# Side-chain replacements in a minibinder against a Methanosarcinaceae transcriptional regulator

An arginine on one of the target's helices was the most distinctive residue of the binding site, met by both acidic and neutral polar side chains of the binder. The target was a transcriptional regulator from Methanosarcinaceae, or possibly one domain of it, and the binder was a helical miniprotein of 78 residues.

Target sequence: MLFEQAVSELDLLQRHLAVLKVVAARGPIGILKLSDATGMEVHKIRYSLRILEQNGLIRPSQQGAVLGDNYTGFMETMEQNFRNLENILRTVEEQGKQIEEQ

Starting binder: SRNYSDAEIEKAVIKIPQLIQELAAALADKPNLDPEHIEYLLQKIVEGFVILYPEKYDPDSWAHEDDIDAYVENLIAQ

Modelled complex:
């Protein structure tokens, strides 16, 4: 179950970023239009919007979801955050190779 | 805005309290909390509110979710 949990969290990240991408490109945008644009089920869109809102990356408006105040800061750190994830994954792979070599 | 049949309206009146009870139970089960199931239940509640109040709620809008969330929390607290 170790790898399944890690993959599940990355899948959620992919889904949240997919929603954020559409809001950034086409906002203001509503839930049904987001479902059409991403191919995601409506309840998964709703979940991603709540997570993105909790992080300040989007906010509600009368015309749909729009970018939130933390979006610019998030984008400024995104490249470093991806490099950090890559480094962690590489370290985990090296640990697994060390176990095999025993 | 769409006019709903009397049968659809009656079904929504019956289903909303049942969905709120299901939501309350799901929220109370903290160790097994399933956020996507919570959102599914909220989606069904919102659909009911759109049927009951079509002049007030837009099914595509996300903005009215806070009002519905507050209403649901108040009923659960009773």
């Amino acid at each position: 179950m170790l790898f399944e949990q890690a993959v599940s969290e990355l899948d959620l990240l992919q889904r949240h970023l997919a929603v954020l991408k559409v809001v950034a490109a086409r906002g203001p945008i509503g839930i049904l239009k987001l479902s059409d644009a991403t191919g995601m089920e409506v309840h998964k869109i709703r979940y991603s919007l709540r997570i993105l809102e909790q992080n300040g990356l989007i906010r509600p408006s009368q015309q749909g979801a729009v970018l939130g105040d933390n979006y610019t800061g998030f984008m400024e750190t995104m490249e470093q955050n991806f490099r950090n994830l890559e480094n962690i994954l590489r370290t985990v792979e090296e640990q697994g190779k060390q176990i095999e070599e025993q | 805005s769409r006019n709903y049949s009397d049968a659809e309206i009656e079904k929504a009146v019956i289903k909303i309290p049942q969905l709120i009870q299901e939501l309350a139970a799901a929220l109370a089960d903290k160790p097994n909390l399933d956020p996507e199931h919570i959102e599914y239940l909220l989606q069904k509640i919102v659909e009911g509110f759109v049927i009951l109040y079509p002049e007030k709620y837009d099914p595509d809008s996300w903005a009215h979710e806070d009002d519905i969330d507050a209403y649901v929390e108040n009923l659960i607290a009773q």

All structures and binding effects described here were predicted by computation, and none was measured in an experiment.

That arginine, target R46, lay alongside H43, Y47 and R50, facing the binder's second helix. A binder loop met target residues G30 to K33, and the third helix reached a patch that included target I31, L49 and P60. Each mutant was built on and compared with the current lead, initially the starting binder.

## D60Y

Binder D60, in the loop, rested against target G30 and L32, hydrogen-bonded to the backbone of I31, L32 and K33, and formed a salt bridge with K33. Tyrosine here was predicted to destabilize the complex severely, and no reliable binding pose emerged. A compact carboxylate probably suited this run of backbone amides and the nearby lysine in a way that a large neutral ring could not.

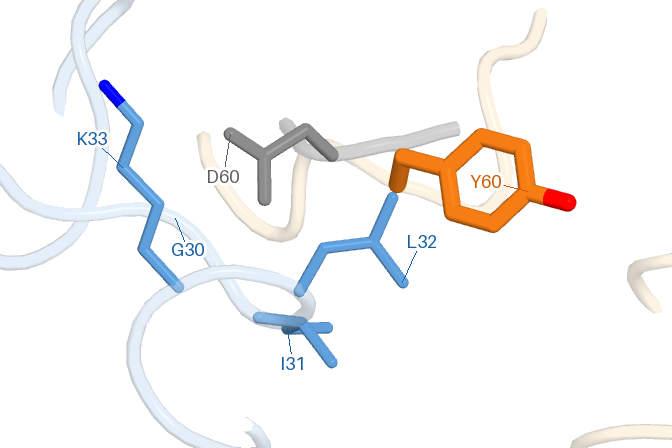
D60Y beside target G30, I31, L32 and K33, with the old side chain in gray, the new one in orange and target residues in blue. These views use one predicted model apiece and draw its polar contacts as dashes; the text goes by what most predictions agree on, which may be fewer bonds.

## A63E

Binder A63, in the third helix, only grazed target P60, S61 and Q62. With glutamate in its place, the modelled interface deteriorated sharply. The binder could not be placed with confidence, so the cause was uncertain, but there may have been too little room for a longer, charged side chain.

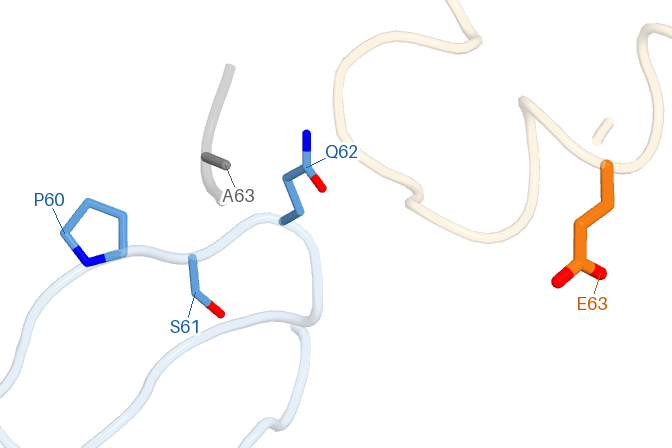
A63E laid onto the earlier design's pose, near target P60, S61 and Q62.

## E39V + D69Y

Binder E39, in the second helix, lay against target H43, R46, Y47 and R50 and formed salt bridges with both arginines, while binder D69, in the third helix, paired with R50. The double mutant was expected to be a much weaker binder and had no dependable pose. Removing acids from opposite a basic surface was the likely cause, although the effects of the two replacements could not be separated.

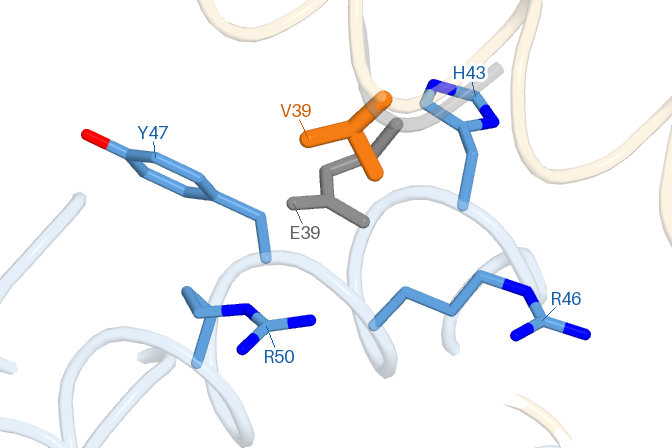
E39V with target H43, R46, Y47 and R50.

## E65P + D69S

Both replacements fell in the binder's third helix, where E65 formed a salt bridge with target R46 and D69 with target R50. Together they were predicted to destabilize the complex, leaving its geometry uncertain. Proline, which lacks a backbone amide hydrogen, may have disturbed the helix, and serine could not supply the aspartate's charge. Either or both could have been responsible.

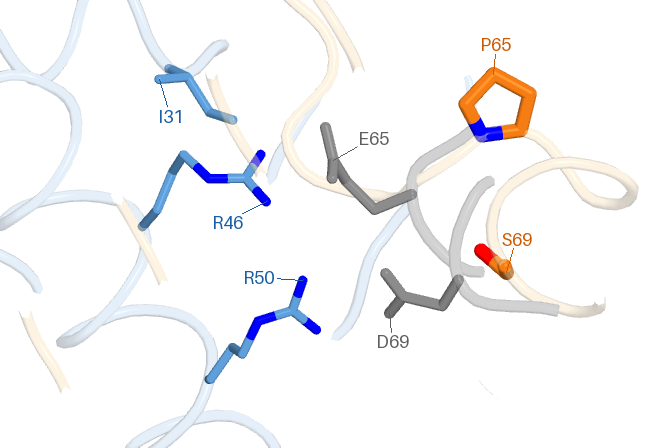
E65P + D69S laid onto the earlier design's pose, with target I31, R46 and R50.

## A25E + L42I

Binder A25, in the first helix, had no persistent contact with the target, and L42, in the second, lightly brushed target R46 and R50. Predicted binding was essentially unchanged, so neither replacement was kept. E25 made no lasting contact either, while I42 settled against target R46 and binder P59 against target L32. These added contacts brought no evident net benefit.

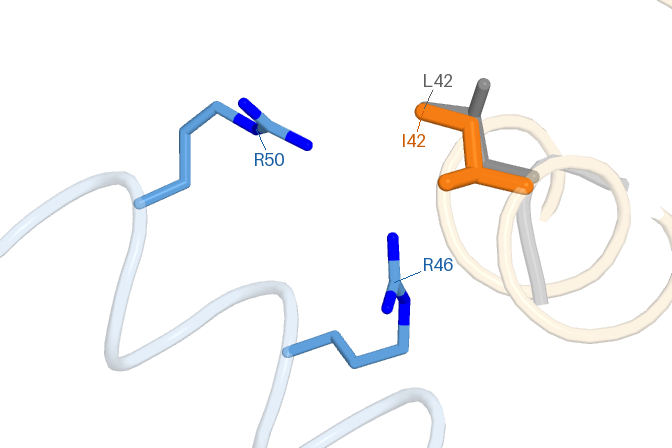
L42I next to target R46 and R50.

## Q43V

From the second helix, binder Q43 contacted target V42 and R46 and hydrogen-bonded to the backbone of target H43. The valine mutant was expected to bind far more weakly, and it gave no trustworthy pose. Valine's short, nonpolar side chain could not make that hydrogen bond, and its branching near the backbone may also have suited the helix poorly.

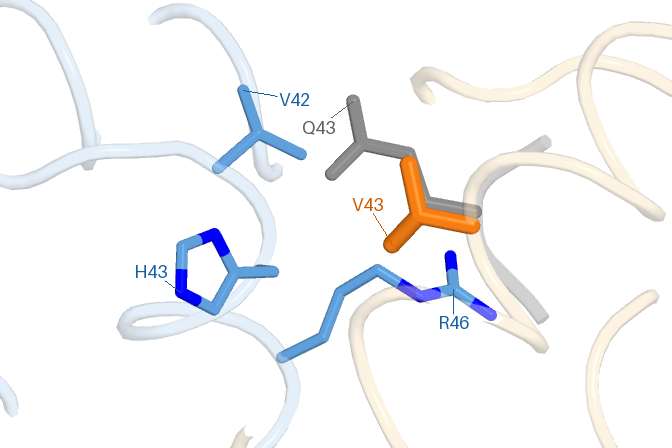
Q43V with target V42, H43 and R46.

## E39Y

This mutant changed only binder E39, the partner of target R46 and R50 and a neighbour of H43 and Y47. A large destabilization of the complex was predicted, with no well-defined arrangement of the two proteins. Aromatic rings can stack against arginine, but here that possibility apparently did not make up for the lost charge or the added bulk.

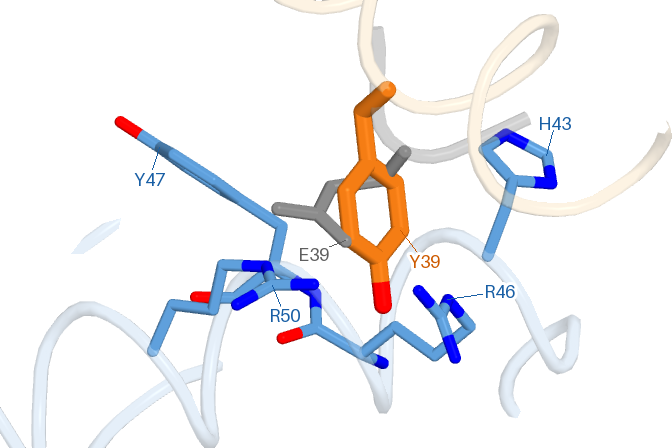
E39Y laid onto the earlier design's pose, among target H43, R46, Y47 and R50.

## I9K + E65F

Binder I9, in the first helix, made no sustained contact with the target, whereas E65 formed a salt bridge with target R46. The modelled interface improved, and this mutant became the current lead.

K9 likewise did not engage the target. F65 lay against target I31 and R46, and binder D69 gained a salt bridge to R46. One plausible reading was that the acid at position 65 was dispensable because D69 could take over its partner. Neither replacement was tested alone, however, so an indirect contribution from K9 remained possible.

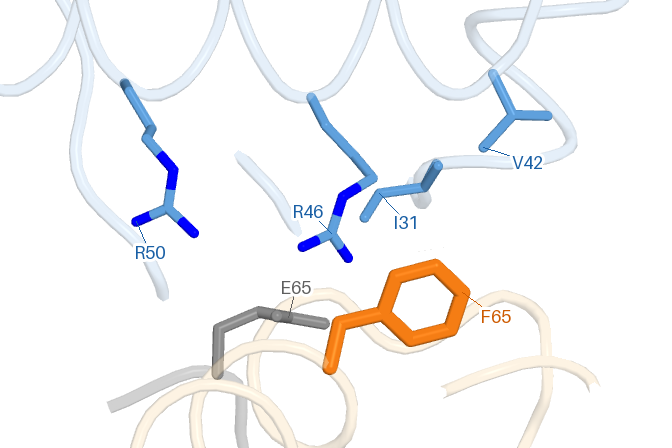
E65F with target I31, V42, R46 and R50.

## E36N

Binder E36, in the second helix, formed a salt bridge with target R15 and leaned on target Y47. Asparagine was predicted to destabilize the complex greatly, and the pose became unreliable. Being shorter and neutral, it presumably lacked both the reach and the charge to hold R15.

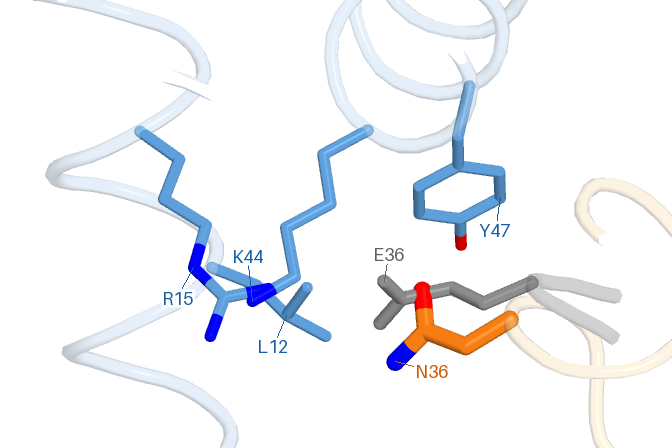
E36N near target L12, R15, K44 and Y47.

## E39Q

Here an amide replaced the carboxylate with which binder E39 engaged target R46 and R50. The result was expected to be a far weaker binder, and no convincing pose was found. Because glutamine has nearly the size and shape of glutamate, the comparison suggested that the negative charge itself mattered.

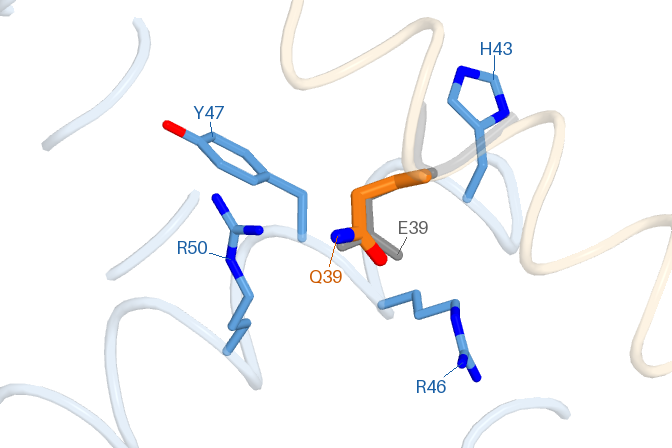
E39Q facing target H43, R46, Y47 and R50.

## L42I

Binder L42, in marginal contact with target R46 and R50, was again changed to isoleucine, this time alone and in the lead carrying K9 and F65. The modelled interface deteriorated.

I42 pressed against target R46, while binder F65 lost its contact with that arginine. The two side chains may have competed for it, which would fit the neutral result when position 65 was still glutamate. That earlier mutant also carried A25E, so the comparison was imperfect.

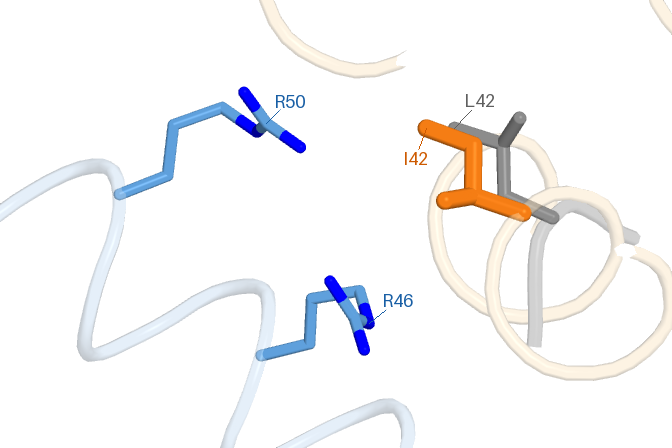
L42I beside target R46 and R50.

## E39D + W62Y

Binder E39 paired with target R46 and R50, and binder W62, in the third helix, nestled among target I31, L49, E53, I58, R59, P60 and A65. Although each replacement stayed within its chemical class, the pair was predicted to destabilize the complex severely. No secure pose remained. Tyrosine may have covered the largely nonpolar patch less fully than tryptophan, but the shortened acid could also have accounted for the loss.

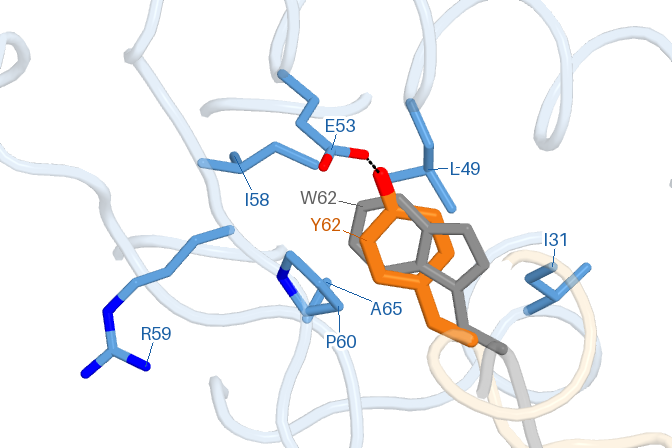
W62Y among target I31, L49, E53, I58, R59, P60 and A65.

## E39D

On its own, this replacement shortened binder E39 by a methylene group and kept the charge facing target R46 and R50. The modelled interface again deteriorated drastically, with no credible pose. Taken with E39Q, this implied that the position needed glutamate's length as well as its charge. Since E39D sufficed for a large loss, the separate effect of W62Y remained unknown.

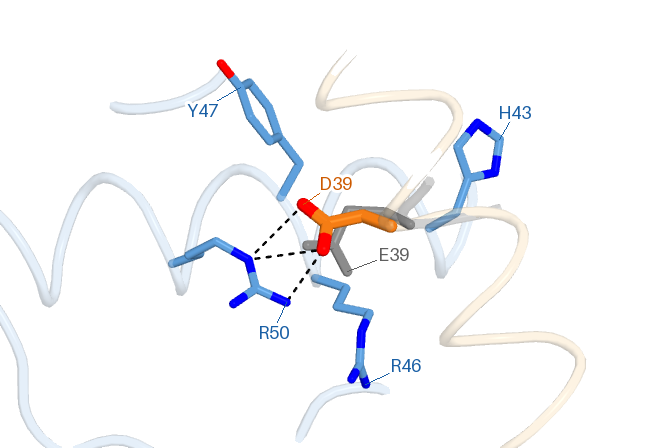
E39D opposite target H43, R46, Y47 and R50.

## L42W

Tryptophan took the place of binder L42, which had only skimmed target R46 and R50. Much weaker binding was predicted. W42 itself hardly reached R46, while binder F65 lost its contacts with target I31 and R46, and binder D69 lost its salt bridge to R46. As with isoleucine in this lead, a change of shape seemed to disturb the neighbouring interactions.

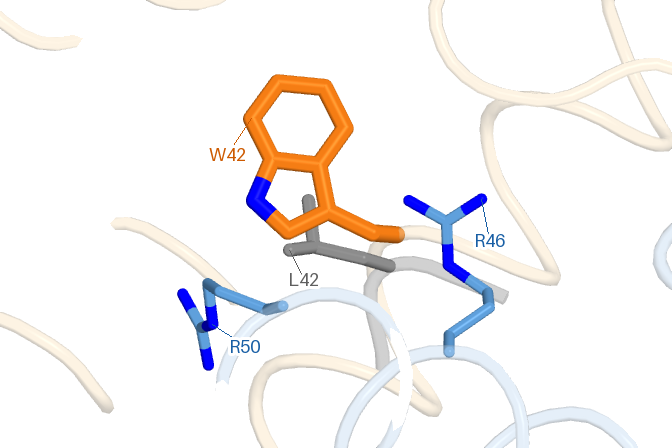
L42W with target R46 and R50.

## F65A

Binder F65, whose ring lay against target I31 and R46, was cut back to alanine. The replacement was predicted to stabilize the complex, and the mutant, still carrying K9, became the current lead.

The new alanine made only glancing contact with I31 and R46, so the contacts did not explain the gain. Alanine's strong preference for helices, or reduced crowding around R46, may have helped. Evidently the aromatic ring was not required.

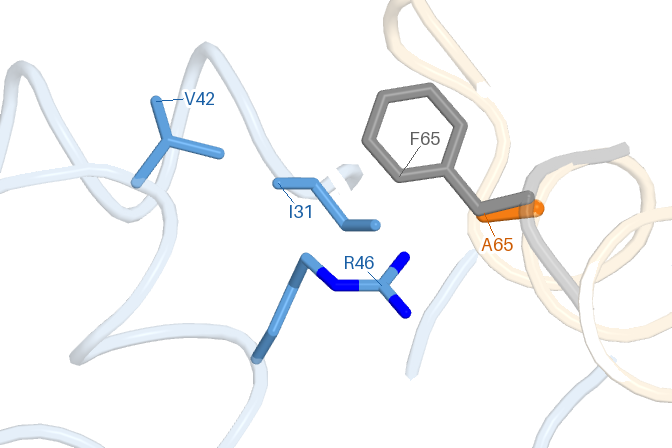
F65A near target I31, V42 and R46.

## D60W

This mutant put tryptophan in place of binder D60, the loop residue that held the backbone of target I31 to K33 and paired with the K33 side chain. The modelled interface deteriorated greatly, and the binder's placement was unresolved. As with tyrosine, the likely explanation was that a bulky neutral ring could not reproduce the close polar interactions of aspartate.

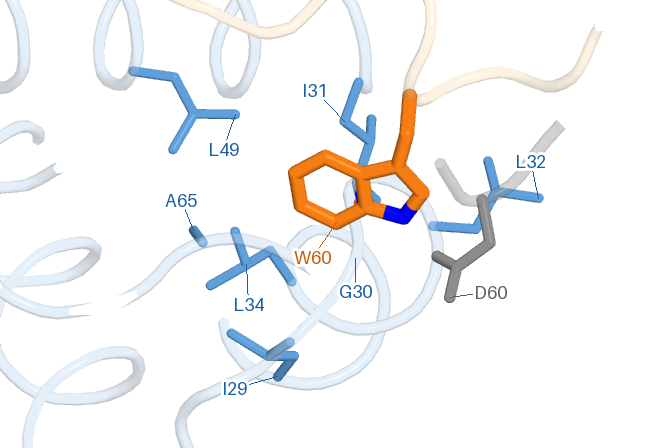
D60W laid onto the earlier design's pose, with target I29, G30, I31, L32, L34, L49 and A65.

## D66L

Binder D66, in the third helix, had no consistent contact with the target. With leucine there, the mutant was expected to be a stronger binder, and it became the current lead. L66 rested on target P60, which binder W62 also touched. It probably extended that nonpolar contact, and leucine's greater helix propensity may have contributed as well.

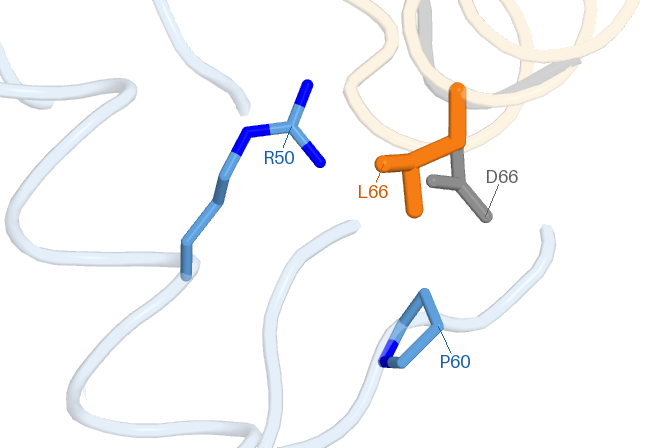
D66L with target R50 and P60.

## I9K + E65A + D66L

The best design overall carried these three replacements and was expected to be a far stronger binder than the starting sequence. Its interface was modelled with confidence.

Final binder: SRNYSDAEKEKAVIKIPQLIQELAAALADKPNLDPEHIEYLLQKIVEGFVILYPEKYDPDSWAHALDIDAYVENLIAQ

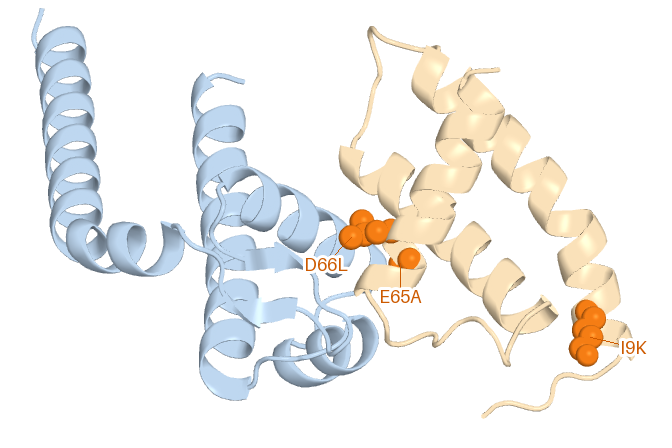
The whole final complex, with the target in pale blue, the binder in pale orange and the side chains that differ from the start as orange spheres.

## What the predictions favored

The predictions favored well-placed acids opposite the target's basic residues. On the binder, that meant glutamate at 39 for target R46 and R50, glutamate at 36 for target R15, and aspartate at 60 for target K33 and the adjoining backbone. Binder D69 also paired with R46 and R50, although it was never changed alone. Glutamine was strongly preferred to valine at binder position 43, beside target V42 and R46.

The main nonpolar contact came from binder W62, whose individual importance was not isolated, with leucine at 66 favored beside target P60. Binder P35, Y40 and P59 lay against target Y47, H43 and L32, respectively, but were not varied. Of the residues tried, alanine did best at binder positions 63 and 65, and nothing bettered leucine at 42.

The predictions argued against neutralizing or shortening binder E39, putting asparagine at 36 or placing aromatic rings at 60, and possibly against proline at 65. They also disfavored glutamate at 63 and tryptophan at 42, where light contact with the target did not mean that a larger side chain would be tolerated.